Every structure and every outcome discussed here is computed, not measured, so take each statement about binding as a forecast from modelled structures. Residues are numbered in sequence along each chain shown.

The target, MPN domain-containing protein from Novosphingobium arvoryzae: MRWTEKKPDFMPADIEAGFRSMGFLECLYVLNKFRSKPVIVLQRSVIDDVNEHLEKRNVEMGGLLLGRVFQDEDCPSDFFVTVEKGVQSSTFSSTSVSLEMSADVWDAAREQGVEGQYVVGWYHSHPNLGAFFSGTDRHTQRSFFNHRHSIGLVIDPIRNERKFFMGPESEELPVEHIVQL

The starting binder, a nanobody: QVQLVESGGGSVQAGGSLRLSCAASGNISSIRLMGWFRQGPGKEREGVASINTRSGYTYYTDSVKGRFTISQDNAKNTIYLQMNSLKPEDTAMYFCAGDRGWLGGAFSPEGYDYWGRGTQVTVSS

## Y59E and W102R

Is binding gained or reduced with Y59E and W102R together? Gained, by prediction, so this mutant becomes the parent. In the starting binder, Tyr59 in CDR2 hydrogen-bonds to the target's Glu161 and to the backbone of its Arg159. Trp102 in CDR3 covers a broad patch including the target's Ile47 and Phe164. After the swaps, Glu59 sits near Glu161, a like charge that looks unhelpful. Arg102 forms a salt bridge with the target's Asp48, taking over from the binder's Arg100, which loses its own. The pose also shifts, and the backbones of Gly101 and Gly104 gain hydrogen bonds to the target's Asn51 and Arg162 respectively. Those extra bonds may explain the gain, but the two swaps can't be credited separately.

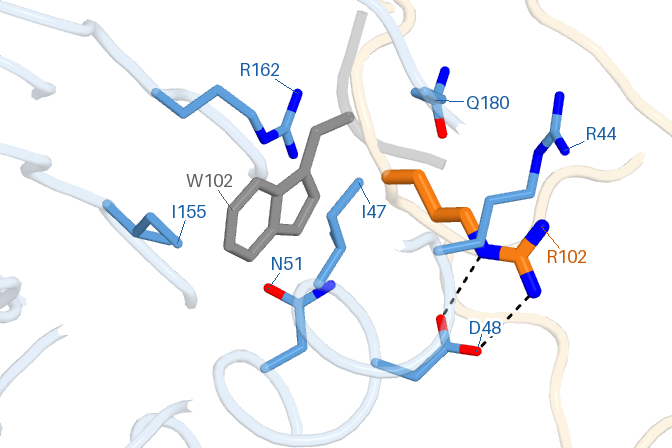
W102R in close-up, with the old side chain in gray, the new one in orange and target residues including Arg44, Asp48 and Arg162 in blue. Dashes in these pictures mark polar contacts in a single prediction; a bond that most other predictions lack is treated as absent in the text.

## N52M and S55N

Tell me whether N52M with S55N leaves the binder binding the target better or worse than the parent. Worse, the model expects, so the parent stays. Both positions are in CDR2. In the parent, Asn52's side chain hydrogen-bonds to the backbone of the target's Pro157 and Ile158. Met52 packs against the target's Asn160 instead, and those bonds are gone. Asn55 keeps what Ser55 had, a hydrogen bond to Ile158's backbone and packing against that residue. The likelier weak point is therefore Met52, whose nonpolar side chain can't replace the lost hydrogen bonds, though the pair was only tried together.

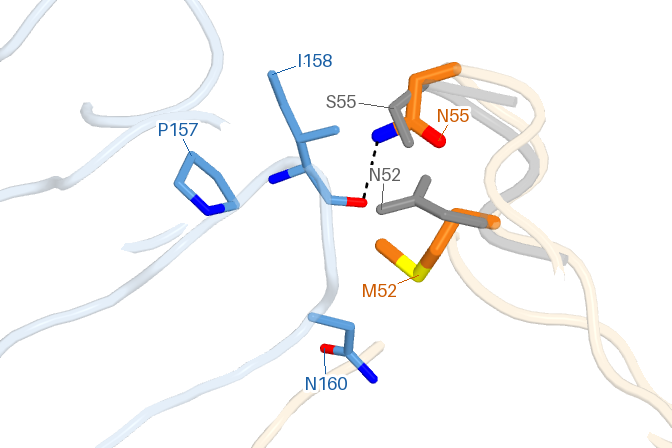
N52M and S55N in close-up, with the target's Pro157, Ile158 and Asn160.

## G101L and L103F

If the G101L, L103F mutant were made, would it lose grip on the target? Yes, its grip is predicted to loosen greatly, and the parent is kept. These are CDR3 positions. Gly101's backbone hydrogen-bonds to the target's Asn51 and Arg162, while Leu103 packs against its Ile47, Phe164, Ile178 and Gln180. The mutant can't be placed reliably by the model, so there are no new contacts to read. Both new side chains are larger, and crowding is a reasonable suspicion, but nothing here says which swap matters more.

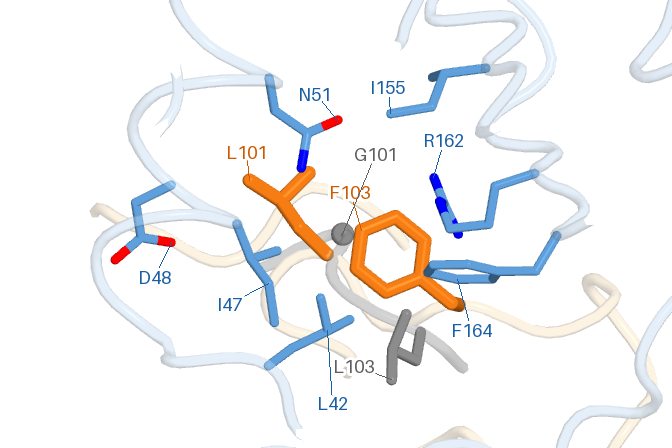
G101L and L103F in close-up, with target residues including Ile47, Asn51, Arg162 and Phe164.

## L33Y

After L33Y, how well does this binder bind? Probably better than before, and the mutant becomes the new parent. Leu33, in CDR1, makes only slight contact with the target's Asn160. Tyr33 packs against both Asn160 and Pro157, and its side chain hydrogen-bonds to Pro157's backbone. Nearby, the binder's Asp99 and Ala106 also gain hydrogen bonds to Asn160. There is a price: Ser55 lets go of the target's Ile158, and Arg102 loses its backbone hydrogen bond to Arg162. The likely reason for the net gain is that tyrosine offers both an aromatic surface and a polar group where leucine offers neither.

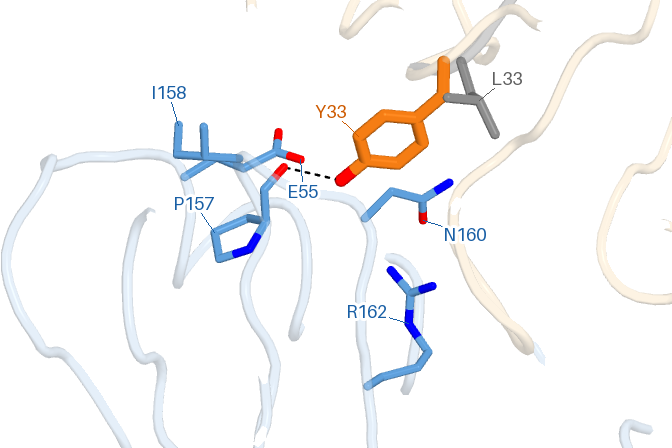
L33Y in close-up, with target residues including Pro157, Ile158 and Asn160.

## E59I and G105R

E59I plus G105R: keep or toss, binding-wise? Toss; binding is predicted to worsen greatly, and the parent stands. Glu59 in CDR2 is the residue lying near the target's like-charged Glu161, so removing its charge might sound attractive. Gly105 in CDR3 just grazes the target's Asn160 and Arg162. With both swaps in place, the model finds no dependable arrangement. One plausible reason is that Arg105 brings bulk and positive charge close to Arg162, which is also positive. Whether Ile59 helps or hurts by itself remains unknown.

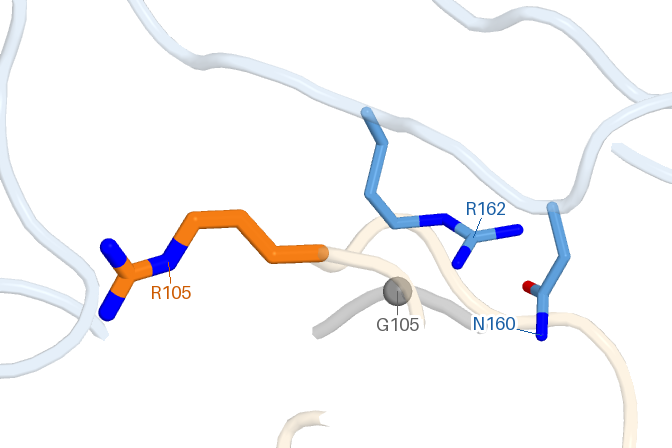
G105R laid onto the earlier design's pose, with the target's Asn160 and Arg162.

## L103H

Relative to the parent, would L103H be expected to raise or lower binding to the target? Lower it, most likely, and by a wide margin, so the parent is unchanged. Leu103 in CDR3 rests against the target's Phe164, Ile178 and Gln180, a largely nonpolar setting. With histidine there, the modelled complex has no trustworthy pose, and what His103 would touch can't be said. Since this swap stands alone, the drop belongs to it. Histidine's greater polarity is a likely reason.

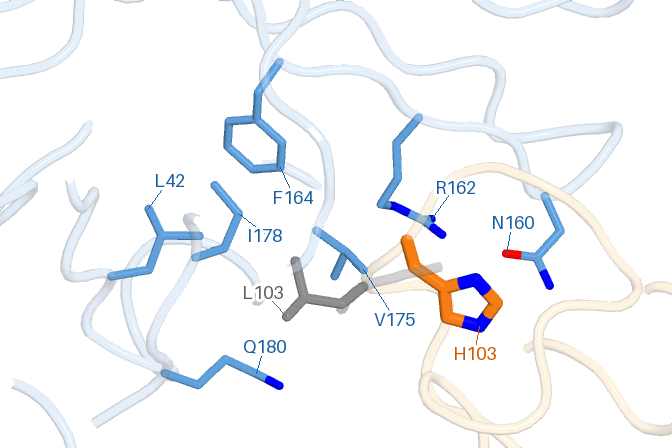
L103H laid onto the earlier design's pose, with target residues including Phe164, Val175, Ile178 and Gln180.

## L103Y

Is binding gained or reduced with L103Y? Reduced, and by a lot, according to the prediction; the parent remains. This time the contacts can be read. Leu103's packing against the target's Phe164 and Ile178 disappears, and Tyr103 leans on Arg162, Val175 and Gln180 instead. The disturbance spreads: the binder's Arg102 loses its salt bridge with the target's Asp48 and its packing on Arg44, while Arg100 ends up near Arg44, positive beside positive. Tyrosine makes plenty of contact, yet it probably is too large to sit as leucine does.

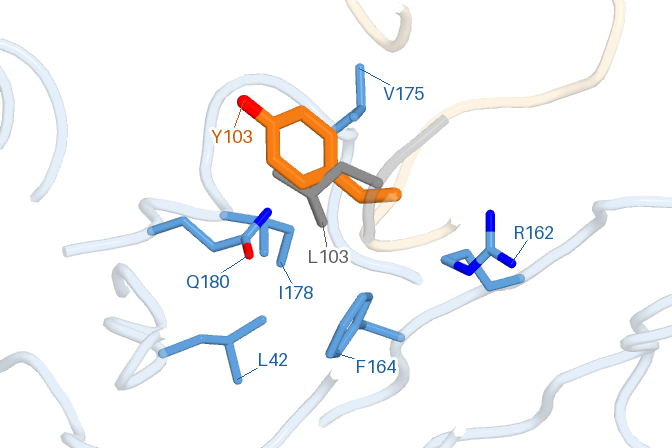
L103Y in close-up, with target residues including Arg162, Phe164, Val175 and Ile178.

## G101L and Y112F

Tell me whether G101L with Y112F leaves the binder binding the target better or worse than the parent. Much worse, by prediction, and the parent holds its place. Both swaps are in CDR3. Leu101 packs against the target's Ile47, Arg162 and Gln180, but the backbone hydrogen bonds that Gly101 made to Asn51 and Arg162 are lost. Tyr112's faint contact with Asn160 also goes. The pose shifts, and the binder's Tyr33 and Asp99 lose their hydrogen bonds to the target's Pro157 backbone and Asn160. Leucine's added bulk at 101 may drive the shift, but Phe112 came along with it.

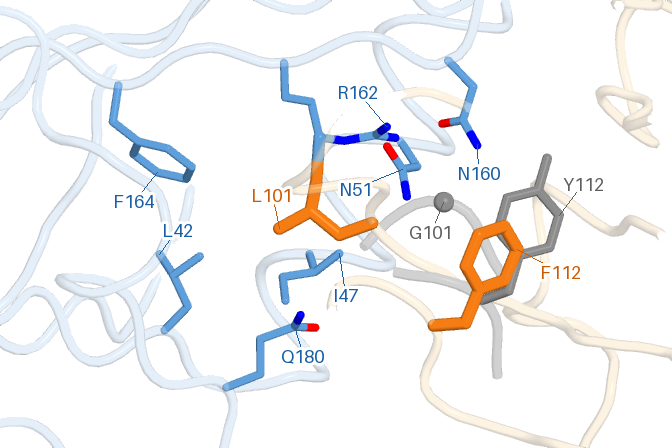
G101L and Y112F in close-up, with target residues including Ile47, Asn51, Asn160 and Arg162.

## Y33S and R54L

If the Y33S, R54L mutant were made, would it lose grip on the target? Yes, its grip is expected to loosen, and the parent is retained. In CDR1, Ser33 hydrogen-bonds to the target's Asn160 but gives up everything Tyr33 had with Pro157. In CDR2, Leu54 can't form the salt bridge that Arg54 makes with the target's Glu55, because it carries no charge. Ser55 does recover its hydrogen bond to Ile158's backbone, which evidently isn't enough in the model. Two losses arrive together here, and their shares can't be separated.

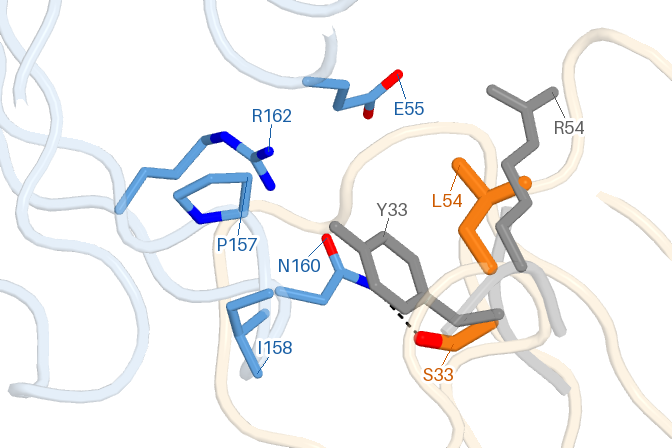
Y33S and R54L in close-up, with target residues including Glu55, Pro157 and Asn160.

## Y33N

After Y33N, how well does this binder bind? Probably much less well than before, so the parent stays. Asn33 still packs against the target's Asn160, but Tyr33's hydrogen bond to Pro157's backbone and its packing there are missing. The binder's Asp99 loses its hydrogen bond to Asn160, and Gly101's backbone loses the one to Asn51. Ser55 regains Ile158, as it does in the Ser33 mutant, again without rescuing the result. Asparagine is polar but small and not aromatic, so the loss of tyrosine's surface is a fair explanation.

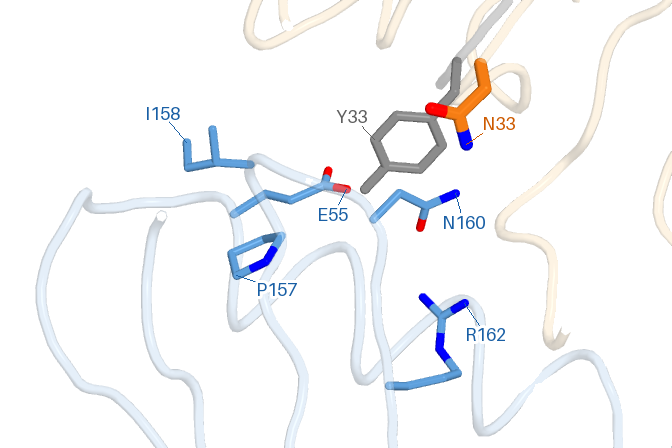
Y33N in close-up, with target residues including Pro157, Ile158 and Asn160.

## N52Y

N52Y: keep or toss, binding-wise? Toss; binding is predicted to worsen greatly, and the parent is untouched. Asn52's side chain, in CDR2, hydrogen-bonds to the backbone of the target's Pro157 and Ile158. The Tyr52 mutant has no pose firm enough to interpret. Tyrosine can form hydrogen bonds too, so polarity alone doesn't seem to satisfy this spot. Its much greater size is the more probable obstacle.

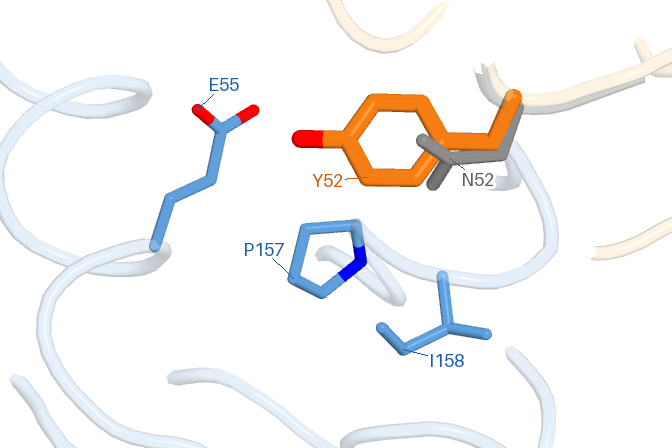
N52Y laid onto the earlier design's pose, with the target's Glu55, Pro157 and Ile158.

## R32M

Relative to the parent, would R32M be expected to raise or lower binding to the target? Lower it, most likely, and severely; the parent carries on. Arg32 in CDR1 forms a salt bridge with the target's Glu55 and packs against both Glu55 and Asn51. Methionine is long and flexible but uncharged, so it can't pair with Glu55. The model offers no reliable placement for the mutant, which leaves the missing charge as the simplest inference.

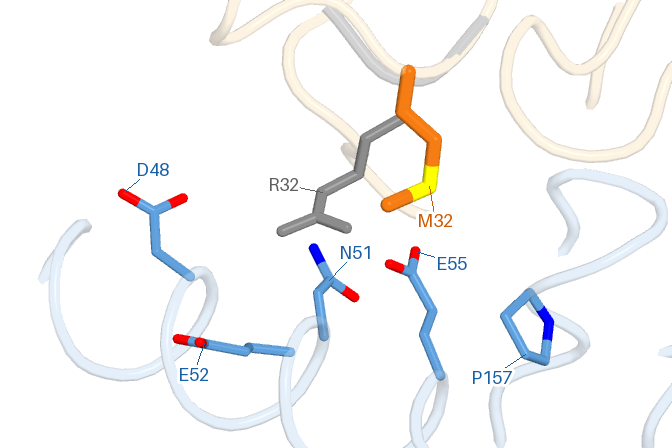
R32M laid onto the earlier design's pose, with target residues including Asp48, Asn51 and Glu55.

## R32Y

Is binding gained or reduced with R32Y? Reduced, with a large predicted drop, and the parent remains. The starting contacts are the same: Arg32's salt bridge with the target's Glu55 and its packing on Asn51 and Glu55. Tyr32 brings an aromatic ring and a polar group, but no positive charge. Once more the modelled pose is too uncertain to read. Methionine and tyrosine differ in many ways, yet both lack arginine's charge, which fits the two results.

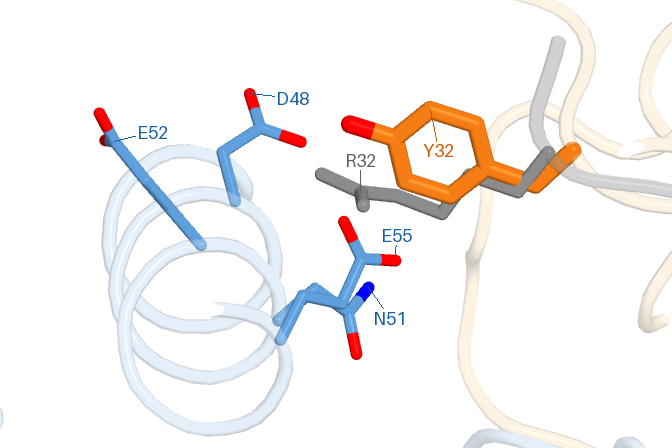
R32Y in close-up, with the target's Asp48, Asn51, Glu52 and Glu55.

## R100S and L103Q

Tell me whether R100S with L103Q leaves the binder binding the target better or worse than the parent. Far worse, the prediction says, and the parent is kept. Both positions lie in CDR3. Arg100 has only light contact with the target's Asn51, whereas Leu103 packs against Phe164, Ile178 and Gln180. No settled pose emerges for the mutant. Gln103 is close to leucine in size but polar, a poor match for Phe164 and Ile178, so it is the likelier culprit. Ser100 can't be cleared, though.

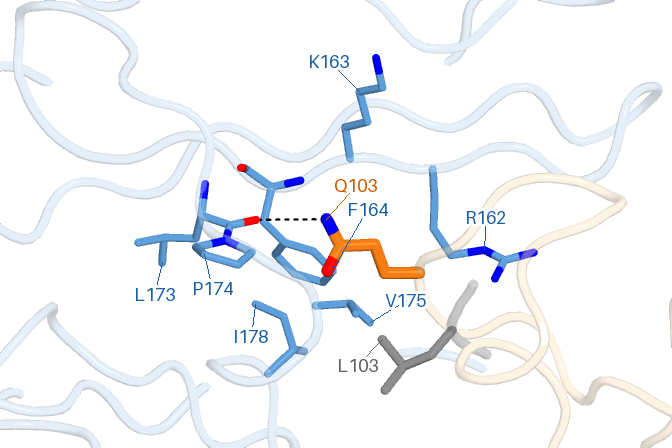
L103Q in close-up, with target residues including Phe164, Val175 and Ile178.

## N52D and L103V

If the N52D, L103V mutant were made, would it lose grip on the target? Yes, its grip is predicted to loosen greatly, and the parent stays. Asp52 is nearly the size of Asn52 but negatively charged, in the place where asparagine hydrogen-bonds to the backbone of the target's Pro157 and Ile158. Val103 stays nonpolar but is smaller than leucine, so it may fill the space by Phe164 and Ile178 less fully. The model gives no clear pose, and the blame can't be divided.

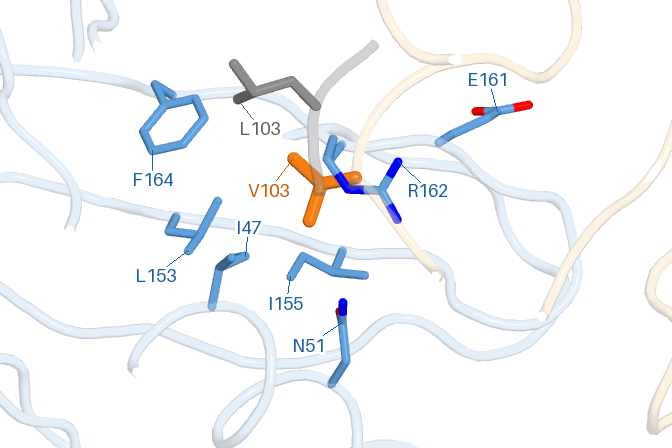
L103V laid onto the earlier design's pose, with target residues including Ile47, Leu153 and Phe164.

## Y33R and L103T

After Y33R and L103T, how well does this binder bind? Probably far less well than before, so the parent holds. Arg33 hydrogen-bonds to the backbone of the target's Asn160 and packs there, but it loses Pro157 and lies near the like-charged Arg162. Thr103 only brushes the target's Arg162 and Gln180, leaving Phe164 and Ile178 uncovered. The binder's Asp99 also loses its hydrogen bond to Asn160. Threonine's smaller, more polar side chain probably contributes, but both swaps cost contacts.

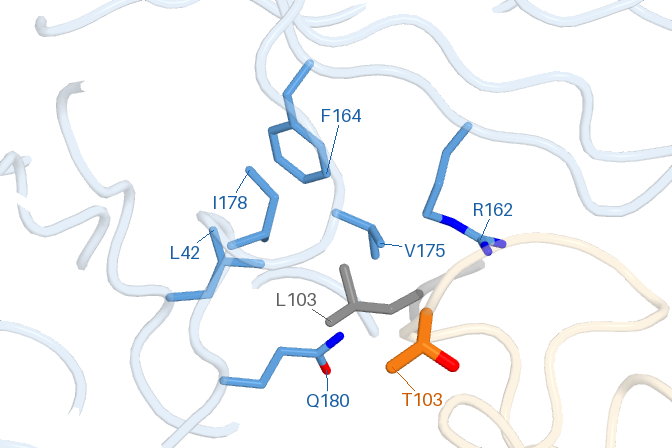
L103T in close-up, with target residues including Arg162, Phe164, Ile178 and Gln180.

## Y57R and Y112R

Y57R with Y112R: keep or toss, binding-wise? Toss; binding is predicted to worsen greatly, and the parent is unchanged. Tyr57 in CDR2 packs against the target's Ile158 and Arg159, while Tyr112 in CDR3 has a marginal contact with Asn160. The mutant's pose can't be trusted, so its contacts stay unknown. Arg57 would place positive charge beside Arg159, which may be part of the problem, though Arg112 is an equal unknown.

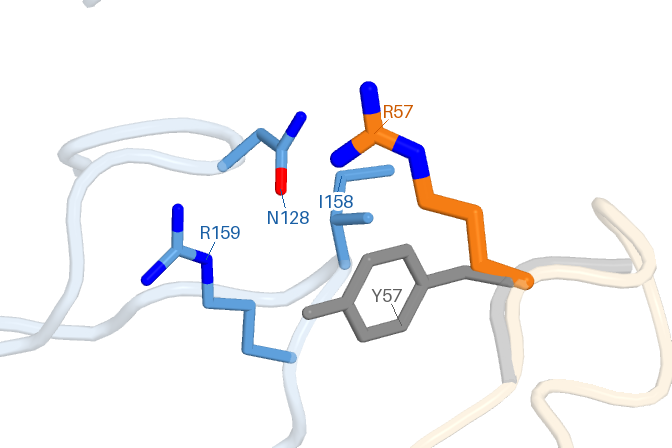
Y57R laid onto the earlier design's pose, with the target's Asn128, Ile158 and Arg159.

## The final design

The best design overall is the L33Y mutant, which also carries Y59E and W102R. It is predicted to bind far better than the starting binder.

The final binder: QVQLVESGGGSVQAGGSLRLSCAASGNISSIRYMGWFRQGPGKEREGVASINTRSGYTEYTDSVKGRFTISQDNAKNTIYLQMNSLKPEDTAMYFCAGDRGRLGGAFSPEGYDYWGRGTQVTVSS

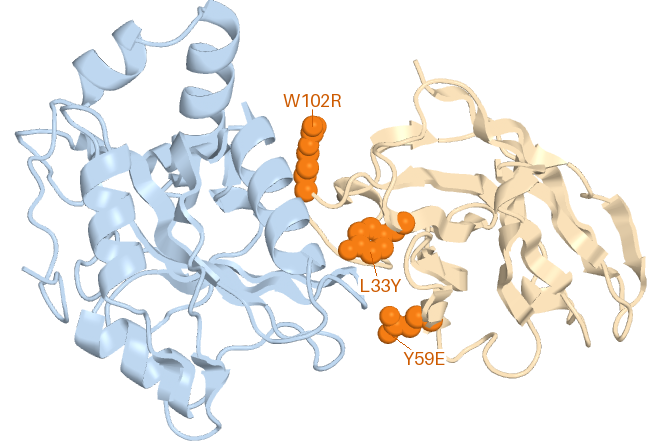
The whole final complex, with the target in pale blue, the binder in pale orange and the side chains that differ from the start as orange spheres.

## What this target wants from a binder

The predictions favor leucine at 103, beside the target's Phe164 and Ile178. Histidine and tyrosine each fail there alone, and phenylalanine, glutamine, valine and threonine all sit in losing pairs. The spot seems to want a nonpolar side chain of about leucine's size.

At 32 they favor arginine, whose positive charge meets the target's Glu55; neither uncharged replacement holds up. Arg54 pairs with the same glutamate and is probably worth keeping, though its loss was tested only alongside another swap.

At 33 they favor tyrosine, which reaches Pro157 and Asn160. Leucine and asparagine do less well, and serine and arginine appear only in losing pairs. At 52, asparagine suits the backbone of Pro157 and Ile158. Tyrosine fails there outright, and methionine and aspartate lose in company.

Glycine at 101 looks wise, since leucine loses in both pairs that include it, and the glycine's backbone bonds to Asn51 and Arg162. Arg102 finds a partner in Asp48, but it arrived with Glu59, whose own value is unsettled beside Glu161. Tyr57 is best left alone for now, on the evidence of one paired swap.

Above all, avoid bulk where the fit is close, polar groups against Phe164 and Ile178, and added positive charge near Arg159 and Arg162. The last of these rests only on paired swaps, so hold it loosely.